Biochemist: The target is a bacterial gamma-glutamylcyclotransferase: MKYFAYGSNMSVARLQERVPGAIPKGLFTLKGHSLKFHKVSNDGSGKCDCQFTGNCKDDVFGALFEIQEEDEAKLDRFEGYVHGYDKKTVTVSNCKDESFKAIMYFATKTDPSLQPYSWYMHHVIYGATEIGVPDDYLEFLRSVKCIDDPNTKREKRELAIYGSDTVDPIENL

The starting nanobody, numbered sequentially along its chain, is: QVQLVESGGGLVQAGGSLRLSCAASGFTFRPILEAWYRQAPGKEREWVAAIISRGGSTKYADSVKGRFTISRDNAKNTVYLQMNSLKPEDTAVYYCYVFSRDPYWGQGTQVTVSA

This is the structural model for those sequences.
Amino acid sequence: MKYFAYGSNMSVARLQERVPGAIPKGLFTLKGHSLKFHKVSNDGSGKCDCQFTGNCKDDVFGALFEIQEEDEAKLDRFEGYVHGYDKKTVTVSNCKDESFKAIMYFATKTDPSLQPYSWYMHHVIYGATEIGVPDDYLEFLRSVKCIDDPNTKREKRELAIYGSDTVDPIENL
Amino acid sequence: QVQLVESGGGLVQAGGSLRLSCAASGFTFRPILEAWYRQAPGKEREWVAAIISRGGSTKYADSVKGRFTISRDNAKNTVYLQMNSLKPEDTAVYYCYVFSRDPYWGQGTQVTVSA
């Protein structure tokens, strides 16, 4: 089954820690939606939301994953399904005119005053870089105002999966 | 152009071992993930194992944990699947998969495990 990730789960390394069978399928676009950082989180920060607008000029870029059917329950648990997120089926497309139905999580509890933690935005930017979002979209992500997590142990734990790597453009071979 | 060349398939008795190889070339962008899939006759293609290219983190399907090992040789740009304690239910066409901004598939190599 297909899963559309538009937030921190665009990072292949991050998603595979939670859903080992998740395989990336590349960059896809969801129309009629806008990316927000207003989803209420238990840690006091804002998280990504893919907000339906109905405006055909509004796009969200994300990673499409192939997941196994038994992995949906694992994904529901990690996304906090019914505890601030719900899920729906959307149609996503790429620049090769391929379209797929995919599950997507969206926020049910929002607060526009919230800001994301810097470690959370690191995951988002890392994943967006891996799939090659357009440069202006990547610049938008890098301009998002974020705050430092007062829990420095959580920040170190979250970023440990990258080792000593920084968020870099994918190198040419 | 991207090329994935698989080798190492064949016929083996149950309890035996095989090593599959996938030599990769022609990528514009550094690979992010390499994986193996398999497809048995009349069944859907299923994921077997994956390796994250940076850092080398490995993951396995439950059906192969403890028997199969994925690895890569960065110098040869080659990914391997070591298959030990093979069972008749491991009989399938095995496909190499590489993600580098786009998905790429190998041609497949047949593995047949006789009882």

Structural biologist: All the structures and outcomes here are computed predictions, and none has been measured.

Biochemist: Is Phe99Leu, in the binder's CDR3, likely to harm binding?

Structural biologist: Yes, it is likely to be very harmful. Phe99 lies against the target's Pro24, Lys25 and Gly26, and with leucine the model finds no convincing way to dock the binder. A flat ring probably covers this stretch better than a smaller, branched side chain. The starting design remains our template, the best so far.

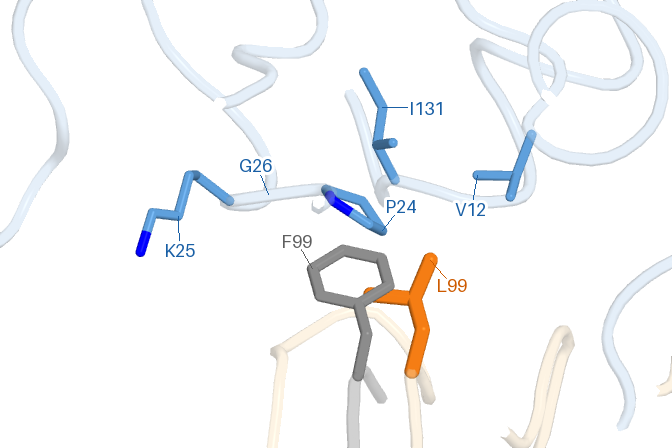
Phe99Leu near target Pro24, Lys25 and Gly26, with the old side chain in gray, the new in orange and target residues in blue. Throughout, dashed lines are the polar contacts of just the one model drawn; the text goes by what most predictions agree on, which may be fewer bonds.

Biochemist: What would you expect Phe27Pro and Ile32Asp, both in CDR1, to do to binding?

Structural biologist: Probably weaken it greatly. In the template, Phe27 touches target Leu173, while Ile32 nestles against target Val12, Glu130 and Ile170. The variant has no reliable placement. Aspartate would bring a negative charge beside greasy residues and a glutamate, and proline could distort the loop, but I can't separate their effects. Neither is kept.

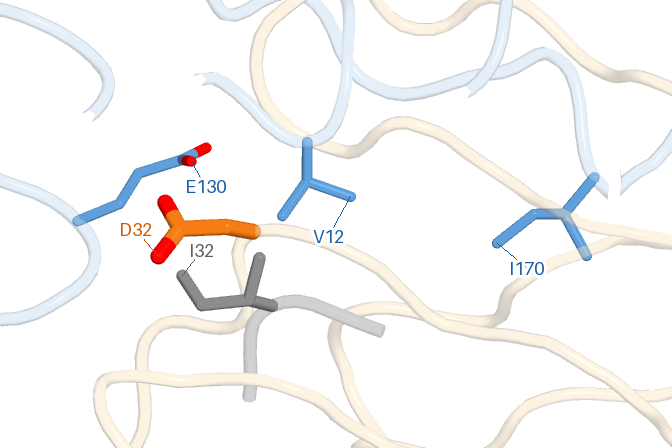
Ile32Asp with target Val12, Glu130 and Ile170.

Biochemist: What's the binding verdict on Pro31Asp in CDR1 with Tyr97Asn in CDR3?

Structural biologist: Very unfavorable: much weaker predicted binding. Pro31 only grazes target Leu173, whereas Tyr97 rests on target Ile23 and hydrogen-bonds to the backbone of Pro24. Again the docking becomes uncertain. Asparagine lacks tyrosine's ring and reach, though losing the rigid proline could also matter. The template stands.

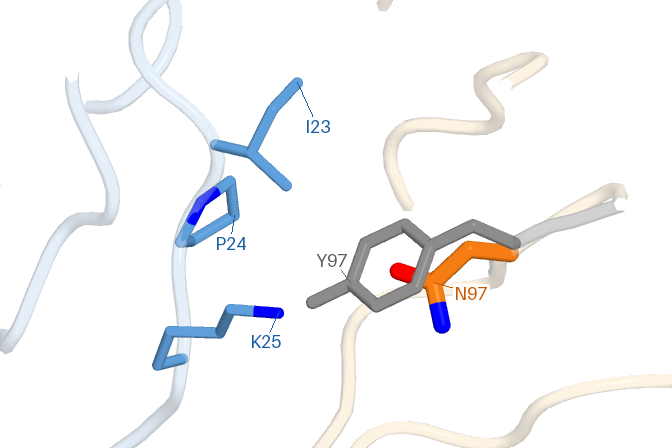
Tyr97Asn, laid onto the earlier design's pose, with target Ile23, Pro24 and Lys25.

Biochemist: Does the binder bind better with Arg54Glu in CDR2?

Structural biologist: No, it is predicted to bind about the same. Arginine's salt bridge to target Asp165 gives way to a hydrogen bond from glutamate to target Tyr126, and binder Thr28 loses its backbone bond to target Leu173. Apparently the positive charge is dispensable when another polar contact is available. We keep arginine.

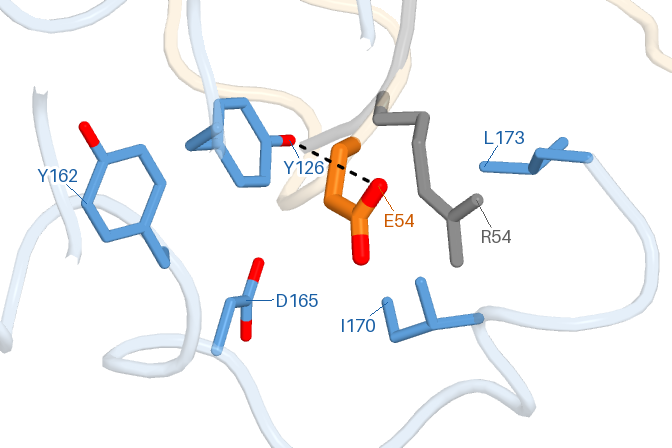
Arg54Glu with target Tyr126 and Asp165.

Biochemist: With Asp102Tyr in CDR3, would you call the binder stronger or weaker?

Structural biologist: Neither; the prediction is comparable to before. The salt bridge to target Lys96 goes, and tyrosine finds no lasting partner. In the binder's framework, Tyr37 gains a hydrogen bond to target Lys25, Trp47 trades target Pro20 for Gln68, and Asp62 comes near the like-charged target Glu70. Either the bridge matters little or these shifts offset its loss. Aspartate stays.

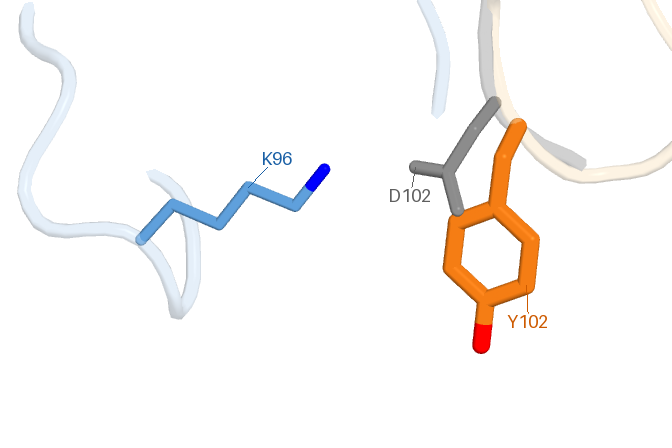
Asp102Tyr with target Lys96.

Biochemist: Is Ile52Leu, in CDR2, likely to hurt binding?

Structural biologist: No, it is likely to help. Isoleucine only brushes target Val12 and Gln16, while leucine settles against Val12 and Ala13 on that helix. Leucine branches farther from the backbone, which probably puts its methyl groups within reach of this small hydrophobic patch. Although binder Trp47 loses contact with target Pro20, Leu52 joins the template.

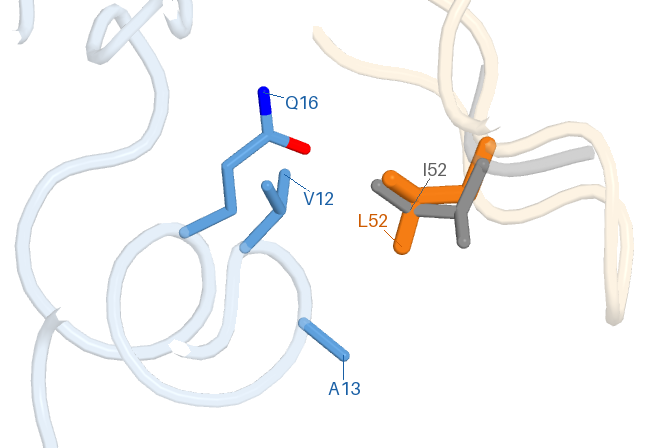
Ile52Leu with target Val12, Ala13 and Gln16.

Biochemist: What effect do you expect from Ile32Leu in CDR1?

Structural biologist: Probably stronger binding. Leucine keeps the contacts with target Val12 and Glu130 but gives up Ile170, while binder Phe99 gains contact with target Lys25. The two side chains are equally large and similarly greasy, so I suspect a better fit of shape, though the contacts alone don't establish that. Leu32 is carried forward.

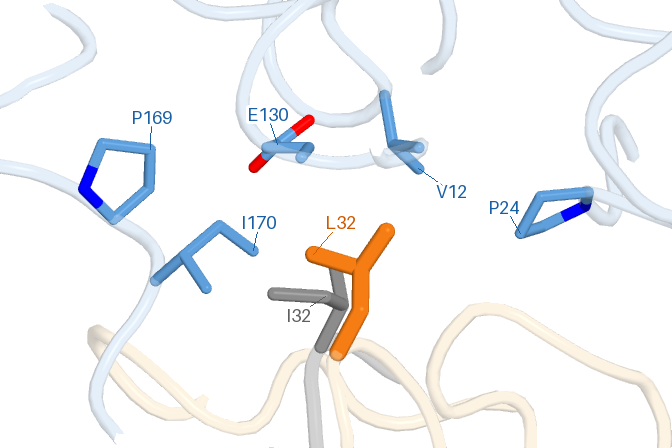
Ile32Leu with target Val12, Glu130 and Ile170.

Biochemist: And the verdict on Arg30Pro, in the same loop?

Structural biologist: Unfavorable: binding is predicted to weaken. Arg30 holds target Glu171 through both a backbone hydrogen bond and a salt bridge, and also touches Leu173. Proline, with no charge or backbone NH, keeps none of this. Binder Thr28 and Phe29 also let go of target Leu173 and Ile170, respectively, suggesting that the loop's grip on the target's C-terminal tail loosens. Arginine stays.

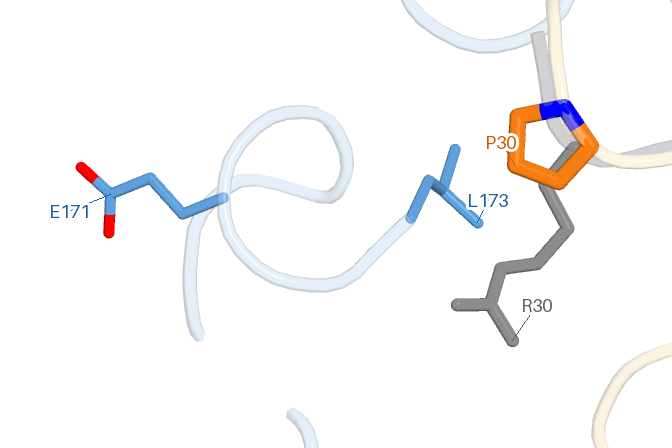
Arg30Pro with target Glu171 and Leu173.

Biochemist: Is binding better with Ala50Ile in CDR2 plus Arg101Leu in CDR3?

Structural biologist: No, it is predicted to be far worse. Ala50 just reaches target Ile23, whereas isoleucine meets Gly21. Position 101 shifts from target Gly132 to Ile131. Binder Phe29 gains target Glu171, and binder Lys59 loses target Gln16. Extra bulk at 50 might push the surfaces apart, but these contacts don't explain so large a drop or single out either substitution. Both are dropped.

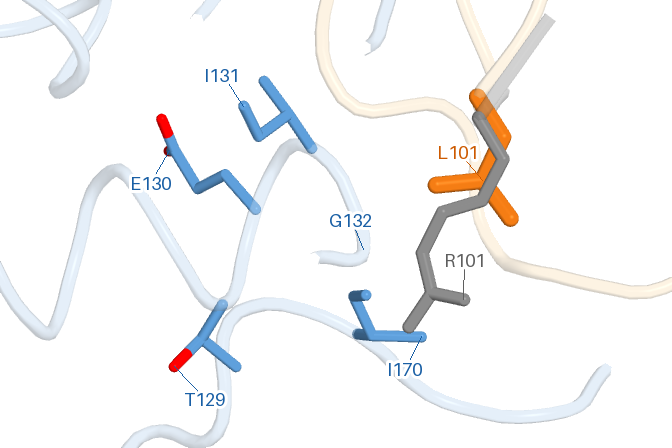
Arg101Leu with target Ile131 and Gly132.

Biochemist: Would Lys59Leu, in CDR2, make a stronger or weaker binder?

Structural biologist: Much weaker, by prediction. Leucine touches target Gln16 and Pro20 just as lysine does, although binder Leu52 loses target Val12. That hardly accounts for the size of the effect. Lysine's charge may suit the surroundings, since it pairs with target Glu17 in the starting design, but that bridge is absent from the current template. We retain lysine.

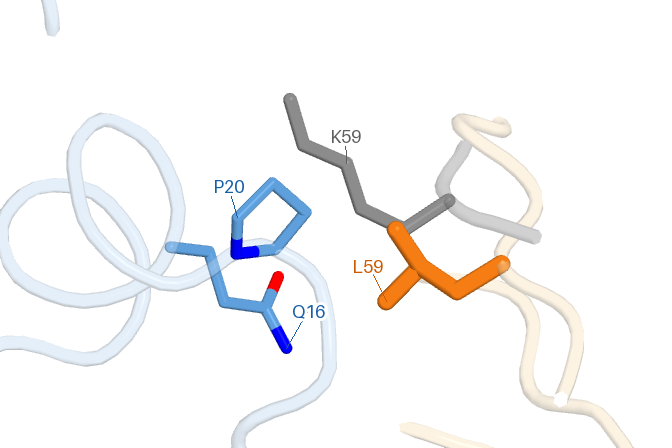
Lys59Leu with target Gln16 and Pro20.

Biochemist: Is Arg54Lys likely to be harmful?

Structural biologist: No, likely neutral. In this template, Arg54 hydrogen-bonds to the backbone of target Val167 and Asp168, lies against Pro169 and forms a salt bridge with Glu171. Lysine merely skims target Tyr126 and Asp165. As with glutamate, arginine's particular contacts seem replaceable, perhaps because any long, charged side chain is comfortable here. The template is unchanged.

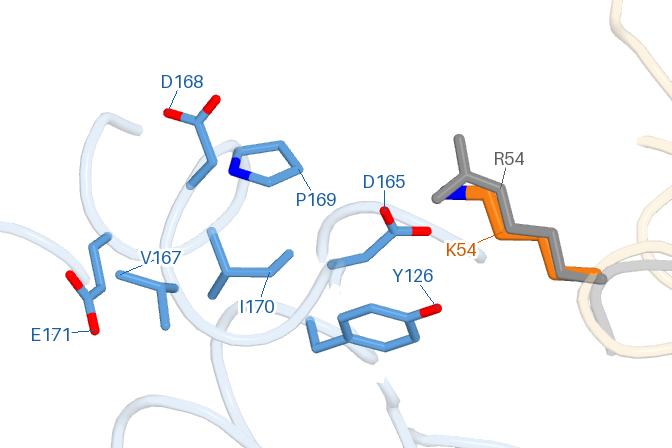
Arg54Lys with target Tyr126, Asp165, Val167, Asp168 and Glu171.

Biochemist: What should Phe29Tyr, in CDR1, do to binding strength?

Structural biologist: Probably reduce it sharply. Phenylalanine sits against target Ile170, while tyrosine makes only glancing contact with Ile170, Asn172 and Leu173. Binder Thr28 and Arg30 lose their backbone bonds to the tail, and Leu32 loses target Val12. New contacts from binder Lys59 to target Glu17 and binder Pro103 to target Lys25 don't compensate. The added hydroxyl seems to unseat the loop, so phenylalanine stays.

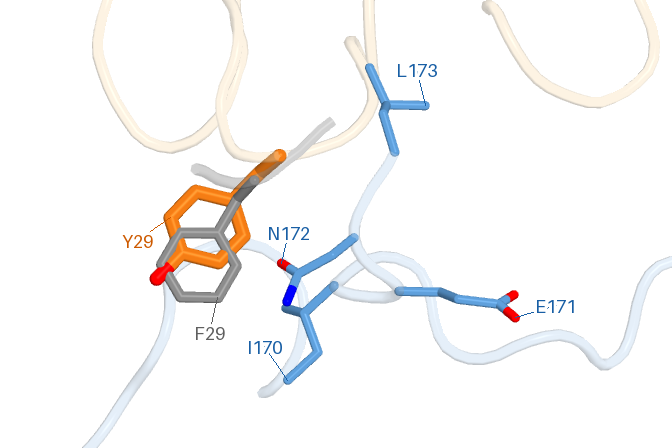
Phe29Tyr with target Ile170, Asn172 and Leu173.

Biochemist: What's the verdict on Arg54Val?

Structural biologist: Strongly unfavorable for predicted binding. Valine exchanges arginine's contacts along the tail for one with target Tyr162. Binder Tyr37 and Phe99 both lose target Lys25, though Pro103 gains it. Since glutamate and lysine are tolerated, the missing arginine contacts can't be the whole explanation. A short, branched, nonpolar residue may suit this loop or its polar surroundings poorly. Arg54 remains.

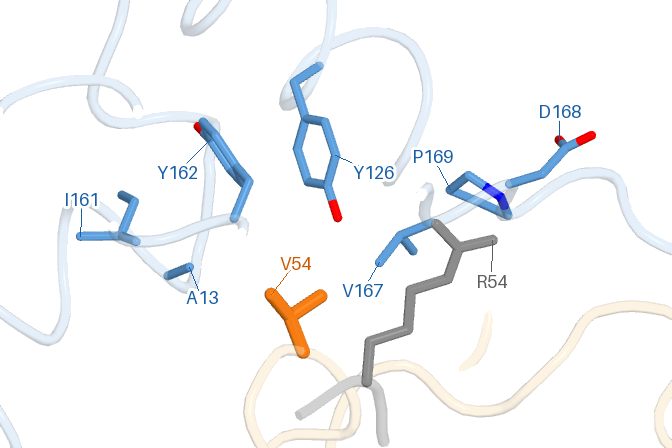
Arg54Val with target Tyr162, Val167, Asp168 and Pro169.

Biochemist: Does binding improve with Thr58Pro in CDR2 and Arg101Phe in CDR3?

Structural biologist: Yes, it is predicted to improve. Arg101 touches only target Gly132, while phenylalanine spans Ile131, Gly132 and Ile170, plausibly covering hydrophobic surface on both a helix and the tail. Neither residue at 58 makes a persistent target contact, but proline could stiffen the binder, so I can't credit the ring alone. Both enter the template.

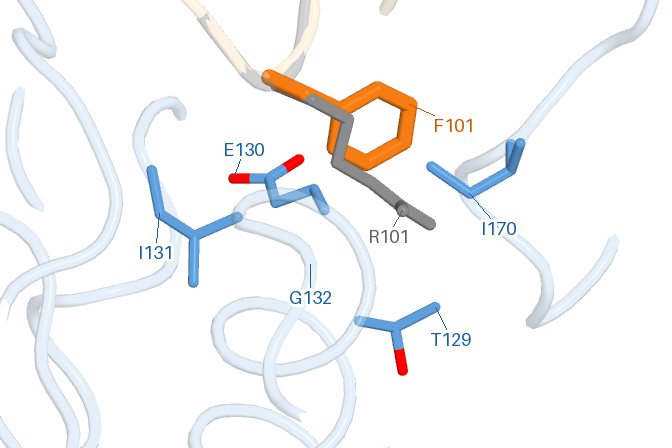
Arg101Phe with target Ile131, Gly132 and Ile170.

Biochemist: If Phe27His were made in CDR1, would binding be stronger or weaker?

Structural biologist: Far weaker, the model suggests. Phe27 now only grazes target Leu173, and histidine has no stable contact. Yet binder Thr28 loses its backbone bond to Leu173, and Phe29 loses target Ile170 and Asn172, even as Phe101 gains target Glu130. I infer that phenylalanine supports the loop's shape better than the more polar ring does. It stays.

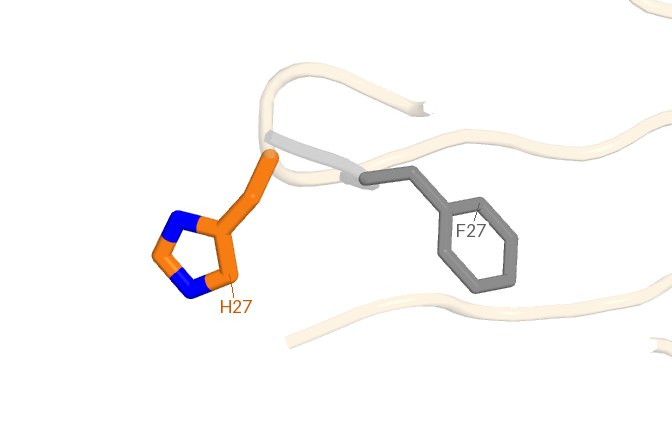
Phe27His, with the old binder laid onto the new pose and no target residue close enough to draw.

Biochemist: Is Tyr97Leu, in CDR3, likely to harm binding?

Structural biologist: Yes, likely severely. Tyrosine contacts target Ile23 and Lys25 and hydrogen-bonds to Pro24's backbone; leucine scarcely reaches Ile23 and Pro24. Binder Leu33 loses Ile23, and Tyr37 trades its hydrogen bonds to target Lys25 and Glu66 for one to Gly21's backbone. Binder Phe101 and Pro103 gain target Glu130 and Lys25, respectively, without making up the loss. Like asparagine, leucine lacks the ring and hydroxyl that seem to anchor this patch. Tyrosine is retained.

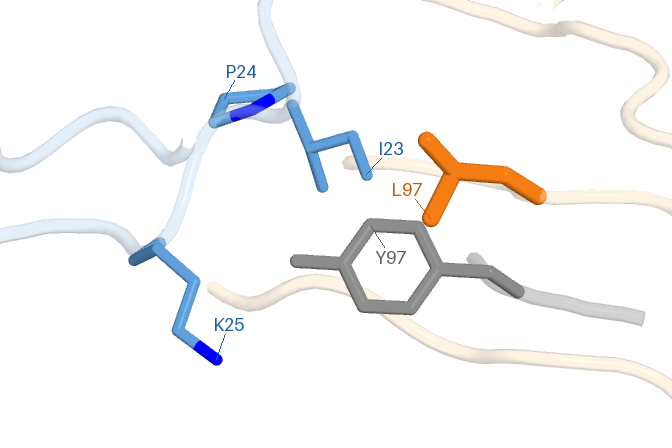
Tyr97Leu with target Ile23, Pro24 and Lys25.

Biochemist: Which design is best overall?

Structural biologist: The one carrying Ile32Leu, Ile52Leu, Thr58Pro and Arg101Phe. It is predicted to bind far better than the start, with a confidently modelled interface: QVQLVESGGGLVQAGGSLRLSCAASGFTFRPLLEAWYRQAPGKEREWVAAILSRGGSPKYADSVKGRFTISRDNAKNTVYLQMNSLKPEDTAVYYCYVFSFDPYWGQGTQVTVSA

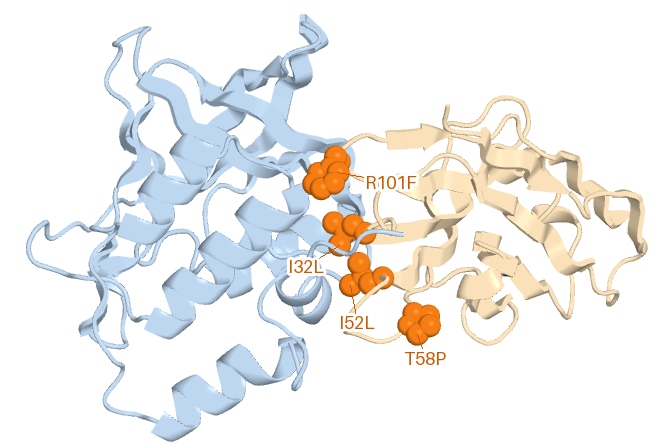
The final complex, with the target in pale blue, the binder in pale orange and side chains that differ from the start as orange spheres.

Biochemist: So what does this target want from a binder?

Structural biologist: The predictions favor aromatic cover over the target's strand from Ile23 to Gly26, supplied by binder Tyr97 and Phe99, with Leu33, Tyr37 and Trp47 alongside. Around target Val12, they favor leucine over isoleucine at binder positions 32 and 52. The target's tail is best held by a CDR1 that keeps Phe27, Phe29, Arg30 and the backbone bonds from Thr28 and Arg30. Phe101, reaching target Ile131 and Ile170, is favored in company with Pro58. Binder position 59 prefers lysine to leucine, position 54 accepts long side chains of either charge, and Asp102's salt bridge appears optional.

The predictions argue against leucine at 97 or 99, more polar rings at 27 or 29, proline at 30 and valine at 54. Even a single added hydroxyl can be costly when it disturbs the neighbors' hold on the target.